# A helical minibinder for Shewanella peptidase P60

The target is peptidase P60 from Shewanella, and the sequence may represent one domain of it. Its binding site joins serine-rich loops to a helical patch of aromatic and other side chains, with lysines nearby.

Target: MRRRSIGLLSLLILGLGGCAATQDEVSAIQAAEPAAPRSVPQLTHYQALLALHEEWRGVPYRFGGNSKRGIDCSALVALALKDMLGKQLPRTVAEQRRLGKEVPRNELQSGDLLFFKTGSSSRHVGIYLDKDRFLHASTSKGVTVSSLLNPYWAAKYWVAKRLW

Starting binder, 74 residues: QSLEERALTRKYLMEFMKEGDKAAEELKKNGGSPADVKKALKALYEKWRPKFPGPKSLKLLNQMYDGMLDAHVQ

In silico complex, binder last:
């Protein structure tokens, strides 16, 4: 948590104290002040994912979906990476799995993609938060946070990829 | 829990998972609804529950069952 701290109100900019939080002249961000002089604190990957979860939690699963009426696992991940990195991802799990560099399970960081083999030809993708937790669109729960310590997800774990 | 008891619990847990995945995939191939899949997985859960008599082993079964629903039931 604290290793990536600071939220939604916050973004971090080096040399400026990022300020996410960062600098307290920040309050003008909500006022009508010129946007340019504000130091916008740099969002951490973790904070961006928490904000996404808060906005999207409980949105139901829908195969092929990409909206608040329903979203699938690869669409949620694509949305997350667009928010975090400005990066546009391919639409499918199979295409997404081919991107980035493989990350060992013990080196996961917020924003890493997690791939699972949920059936003989079924694949699933989520995105790592912290403390063995990941954000994903669950078929039964919609957009939710689950644990890699859950024996089902532990058994289905396939590979992690880092795109940044 | 003894080492042997943990090993047996793990074995049963993996067998339950494999049986559930197979049942869910077969039902979906044959046009089964999400409700059909959920009903089949619940029946399977009840079949396996007696193999998990302690609170720690039952917790693992319940977590496995929840994840299986997460993966198979919309």
């Amino acid at each position: 948590m604290r290793r990536r701290s600071i939220g939604l109100l916050s973004l971090l900019i080096l040399g400026l104290g990022g300020c996410a939080a960062t600098q307290d002249e920040v309050s003008a961000i909500q006022a009508a002040e010129p946007a340019a002089p504000r130091s916008v604190p740099q969002l951490t990957h973790y904070q961006a994912l928490l904000a996404l979860h808060e906005e999207w939690r409980g949105v139901p699963y829908r195969f092929g979906g990409n909206s608040k009426r329903g979203i699938d696992c690869s669409a949620l991940v694509a949305l997350a990476l667009k928010d975090m990195l400005g990066k546009q991802l391919p639409r499918t799990v199979a295409e997404q799995r081919r991107l980035g560099k493989e990350v060992p399970r013990n080196e996961l960081q917020s924003g890493d993609l997690l791939f699972f083999k949920t059936g003989s030809s079924s694949r699933h993708v989520g995105i790592y938060l912290d403390k063995d937790r990941f954000l994903h669109a669950s078929t039964s729960k919609g957009v939710t946070v689950s644990s890699l310590l859950n024996p089902y997800w532990a058994a289905k774990y396939w590979v992690a990829k880092r795109l940044w | 829990q003894s080492l042997e008891e943990r090993a047996l619990t793990r074995k049963y847990l993996m067998e339950f998972m494999k049986e559930g995945d197979k049942a869910a995939e077969e039902l979906k191939k044959n046009g089964g609804s999400p409700a059909d899949v959920k009903k089949a997985l619940k029946a399977l859960y009840e079949k396996w529950r007696p193999k998990f008599p302690g609170p720690k082993s039952l917790k693992l079964l319940n977590q496995m069952y929840d994840g299986m629903l997460d993966a198979h039931v919309q």

Structures and outcomes alike are computed, with each effect judged from a predicted interface and none measured in a laboratory. Each candidate edits the template, the best binder so far, and edited positions always belong to the binder.

## 1. Position 25

The binder with E to Q at position 25 is predicted to bind less avidly than the template. E25, in helix 1, rests against target G119 and hydrogen-bonds to the S120 backbone, whereas glutamine only grazes this loop. The loop probably prefers a carboxylate, the stronger hydrogen-bond acceptor.

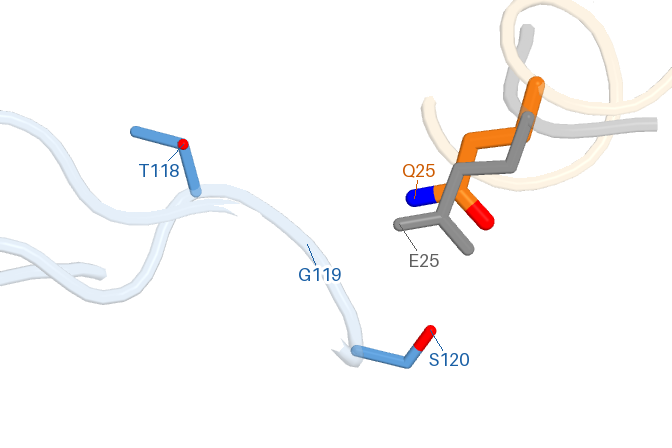
E (gray) to Q (orange) at position 25, with target T118, G119 and S120 in blue. Only one of the repeated predictions is pictured each time, with dashes for its possible hydrogen bonds; the text follows the consensus of the predictions, so the two can differ.

## 2. Position 69

Judged against the template, L to N at position 69 improves predicted binding. The leucine, in helix 3, only brushes target T139 and S140. Asparagine bonds to S140 through its own backbone, and binder D70 gains a salt bridge to target K141, suggesting that the segment seats better. This candidate becomes the template.

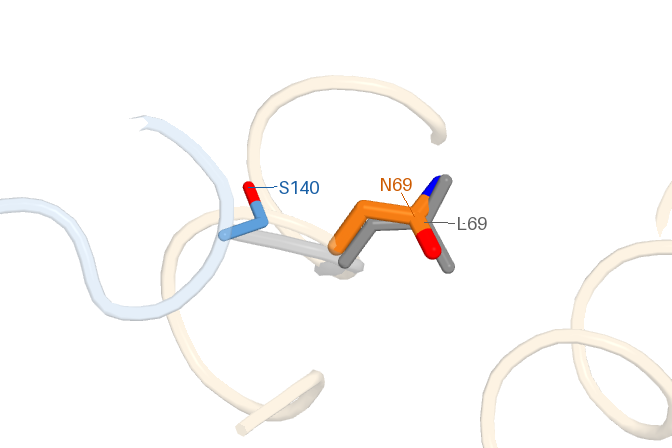
L to N at position 69, with target S140.

## 3. Position 71

With A to F at position 71, the binder is expected to grip far more loosely than the template. The ring keeps alanine's contacts with target T118 and Y152 and reaches W153. However, binder E25 loses its bond to target S120, and binder D70 its salt bridge. The added bulk seems to displace polar contacts.

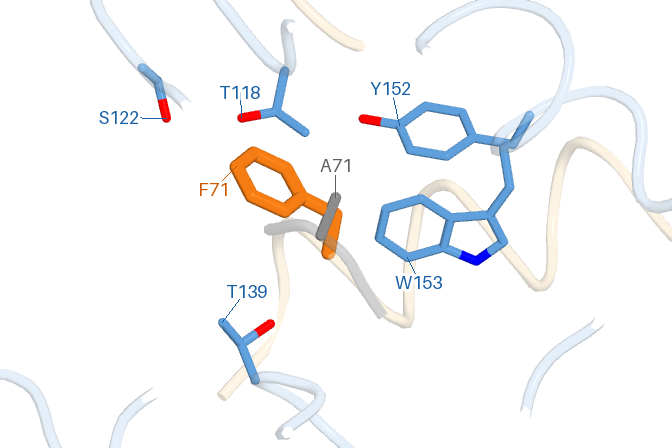
A to F at position 71, with target T118, Y152 and W153.

## 4. Positions 63 and 64

The computed outcome for Q to Y at position 63 with M to F at position 64 is a large loss against the template. Both positions keep their contacts along target N150, P151 and Y152. Elsewhere, binder M17 leaves target A155 while new hydrogen bonds form, so the contacts do not explain a loss this large.

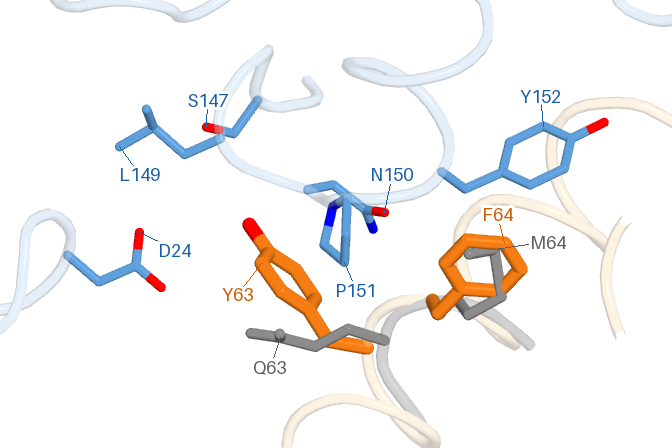
Q to Y at position 63 and M to F at position 64 near target N150, P151 and Y152, with the old binder overlaid on the new pose.

## 5. Positions 25 and 70

The binder with E to L at position 25 and D to Y at position 70 is predicted to bind far less avidly than the template. It has no reliable placement. Binder E25 ordinarily bonds to target S120, and binder D70 to the target's S138–K141 loop. Losing either carboxylate could be responsible.

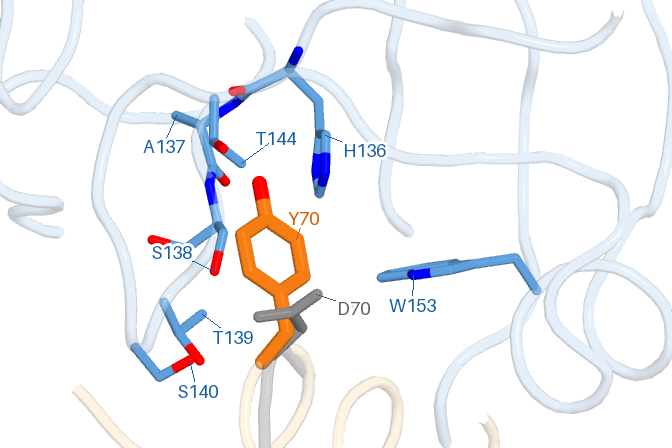
D to Y at position 70, overlaid on the earlier pose near target S138, T139 and W153.

## 6. Position 25

Compared with the template, E to K at position 25 diminishes predicted binding. Lysine hydrogen-bonds to target S120 but gives up glutamate's hold on G119 and the S120 backbone, and binder D70 loses its salt bridge. An amine that only donates hydrogen bonds appears a poor substitute for an acceptor.

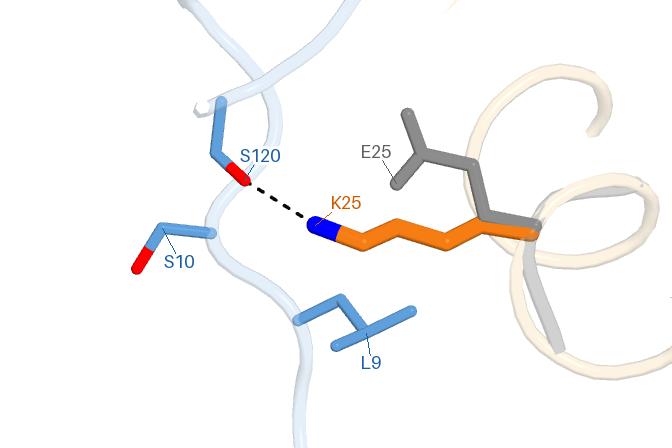
E to K at position 25 near target S120, with the old binder overlaid on the new pose.

## 7. Position 64

After M to Y at position 64, the modelled grip is far looser than the template's. Methionine lies against target P151 and Y152, while the tyrosine candidate cannot be placed with confidence. A rigid ring may fit this surface less well than a flexible chain.

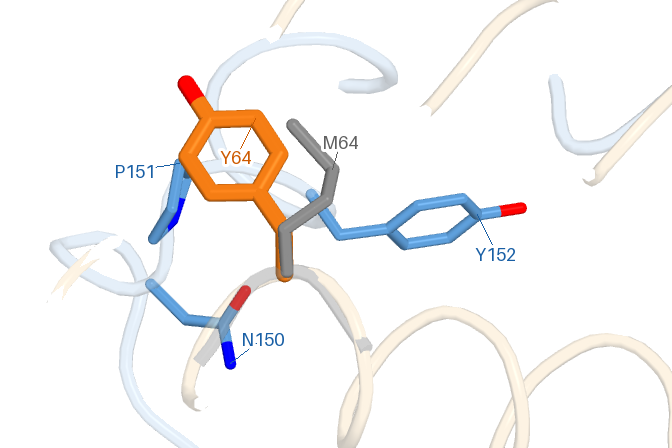
M to Y at position 64, overlaid on the earlier pose near target N150, P151 and Y152.

## 8. Positions 17 and 25

For M to F at position 17 with E to K at position 25, the predicted result is a large loss against the template. No dependable pose emerges. Lysine is already unfavorable alone, and phenylalanine may add crowding where methionine meets target Y152, A155 and K156.

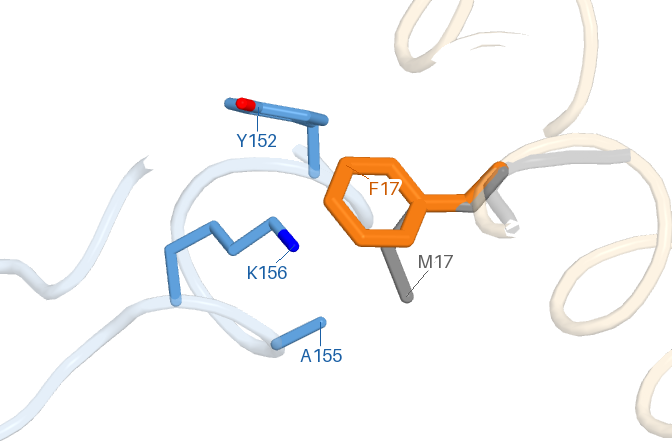
M to F at position 17, overlaid on the earlier pose near target Y152, A155 and K156.

## 9. Position 70

The binder with D to W at position 70 is expected to bind far less avidly than the template. Aspartate hydrogen-bonds to target S138 and S140, pairs with K141 and sits against W153. With tryptophan, the binder's placement becomes uncertain, suggesting that this polar niche needs a small acceptor.

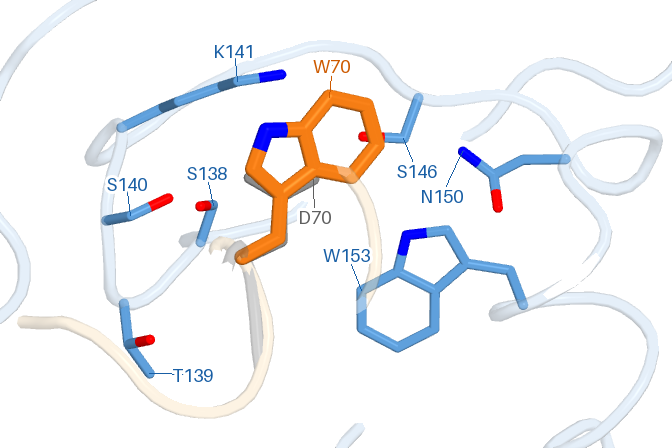
D to W at position 70, overlaid on the earlier pose near target S138, S140, K141 and W153.

## 10. Positions 3 and 17

Relative to the template, L to P at position 3 with M to A at position 17 improves computed binding. Position 3 makes no lasting contact in either form. Alanine gives up methionine's packing against target Y152, A155 and K156, but binder D21 now meets target T118 and G119 and bonds to Y152.

Binder E25 extends its bonds across target S120, S121 and S122. Binder D70 now bonds to target S146 and W153, without its salt bridge. The smaller residue 17 may let helix 1 settle closer, although neither edit is tested alone. Both enter the template.

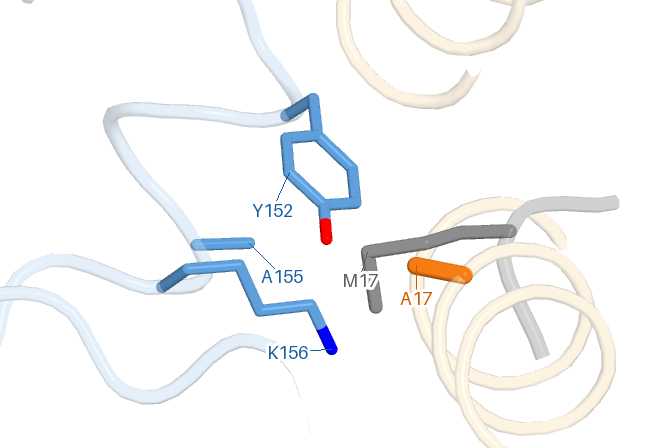
M to A at position 17, with target Y152, A155 and K156.

## 11. Position 25

With E to H at position 25, the binder is predicted to hold the target far more loosely than the template does. Glutamate bonds to the backbones and side chains of target S120, S121 and S122, whereas histidine merely skims S121. The size of the penalty plausibly reflects the richer network now at stake.

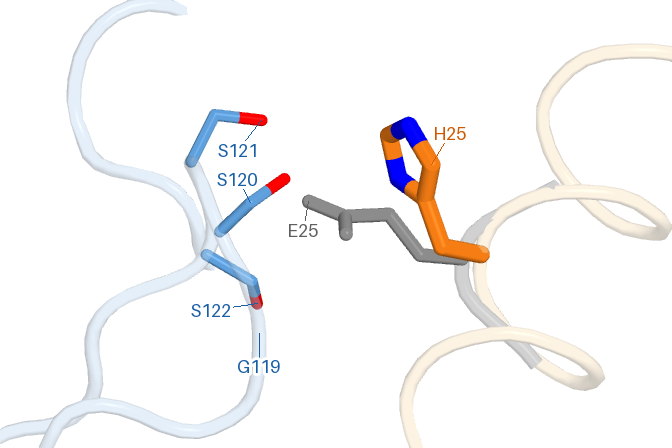
E to H at position 25, with target G119 through S122.

## 12. Positions 21 and 70

The modelled outcome for D to I at position 21 with D to L at position 70 is a large loss against the template. No trustworthy pose results. Hydrocarbon side chains cannot reproduce binder D21's salt bridge to target K156 or binder D70's side-chain hydrogen bonds, though each edit's share is unknown.

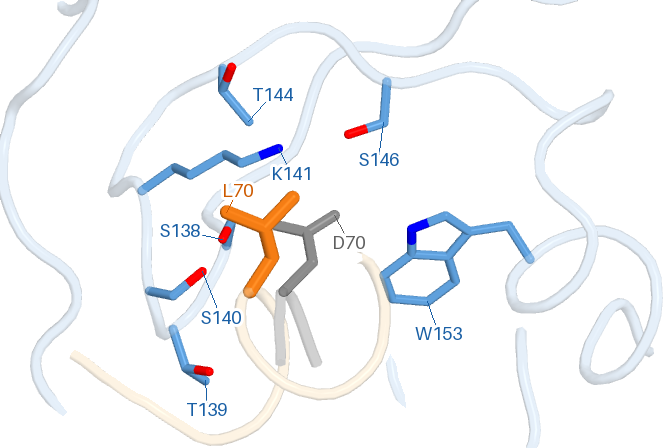
D to L at position 70, overlaid on the earlier pose near target S138, S146 and W153.

## 13. Position 29

The binder with K to Y at position 29 is predicted to bind about as avidly as the template. Neither residue touches the target consistently, which probably explains the tolerance. The edit is not retained.

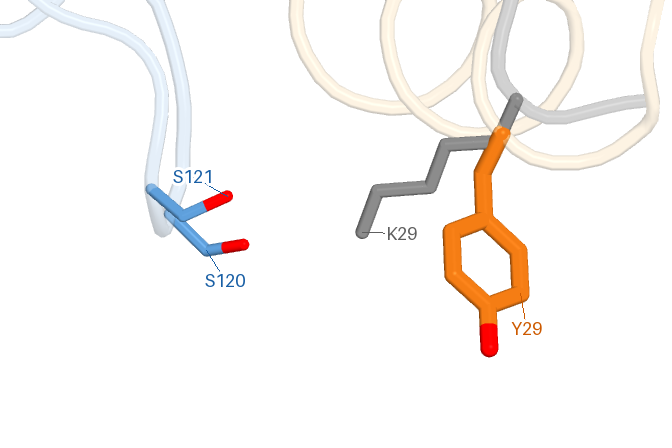
K to Y at position 29, with target S120 and S121.

## 14. Positions 14 and 63

Judged against the template, M to S at position 14 with Q to N at position 63 leaves predicted binding essentially unchanged. Serine drops methionine's contact with target A155, apparently a dispensable one. Asparagine, like glutamine, touches target P151 and bonds through its backbone to N150. The template stands.

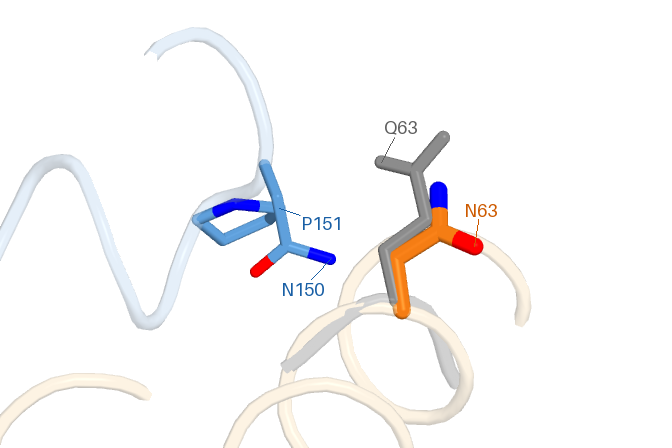
Q to N at position 63, with target N150 and P151.

## 15. Positions 64 and 67

After M to L at position 64 and G to V at position 67, the expected grip is far looser than the template's. The pose is unresolved. Leucine may not match methionine's fit against target P151 and Y152, or valine may clash where glycine just clears N150, Y152 and W153.

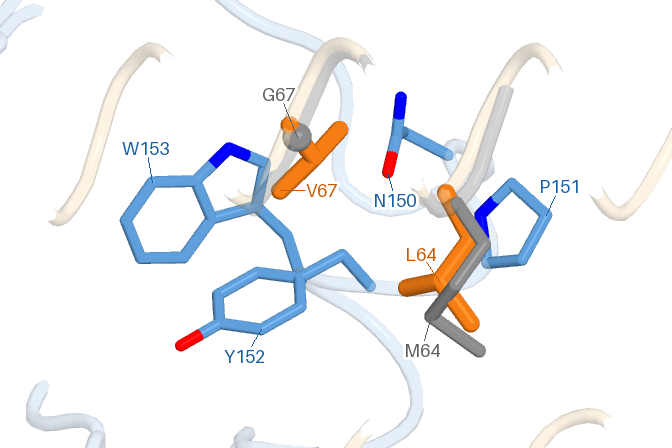
M to L at position 64 and G to V at position 67, overlaid on the earlier pose near target N150 through W153.

## 16. Positions 21 and 71

For D to N at position 21 with A to L at position 71, the computed result is a large loss against the template. The binder adopts a different pose. Position 21 trades target K156 and its other partners for Q47, while position 71 leaves target Y152 and W153 for R38, S39, V40 and L43. Lost charge, added bulk or both may be the cause.

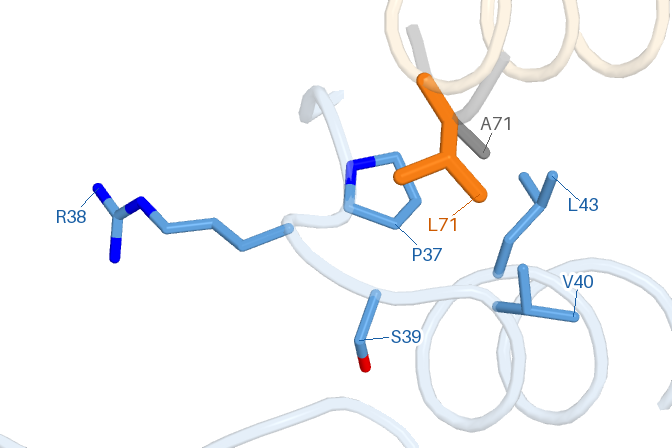
A to L at position 71 near target R38, S39, V40 and L43, with the old binder overlaid on the new pose.

## 17. Positions 21 and 69

The binder with D to N at position 21 and N to H at position 69 is predicted to bind far less avidly than the template. The pose again changes, with binder N21 bonding to target Q47 and position 69 losing its bond to target S140. The edit shared with candidate 16 points to the charge at position 21, without isolating it.

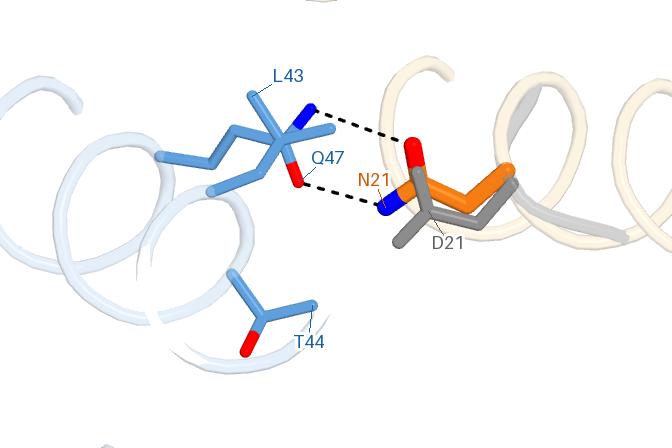
D to N at position 21 near target L43, T44 and Q47, with the old binder overlaid on the new pose.

## The resulting design

Candidate 10 is the best overall and is predicted to bind far better than the starting binder, with a confidently modelled interface. It carries L to P at position 3, M to A at position 17 and L to N at position 69.

Final binder: QSPEERALTRKYLMEFAKEGDKAAEELKKNGGSPADVKKALKALYEKWRPKFPGPKSLKLLNQMYDGMNDAHVQ

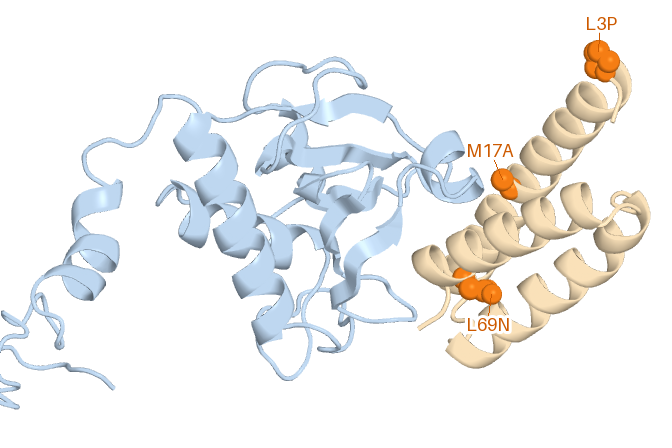
The final complex, with the target pale blue, the binder pale orange and side chains that differ from the start as orange spheres.

## What the target wants

The predictions favor three acidic anchors on the binder: D21 against target Y152 and K156, E25 against the S120–S122 loop, and D70 among target S138, S146 and W153. Single edits support the roles of E25 and D70, whereas the case for D21 rests on paired edits.

Around target P151, Y152 and W153, they favor a flexible methionine at binder position 64, alanine at 71 and, less certainly, small residues at 17 and 67. Asparagine is preferred to leucine at 69, where the binder's backbone meets target S140. Positions 14 and 29 appear tolerant, and 63 seems to accept a shorter amide.

The edits to avoid are those that remove the anchoring carboxylates or push bulky side chains against the aromatic patch. In these models, extra packing does not make up for a disturbed hydrogen-bond network.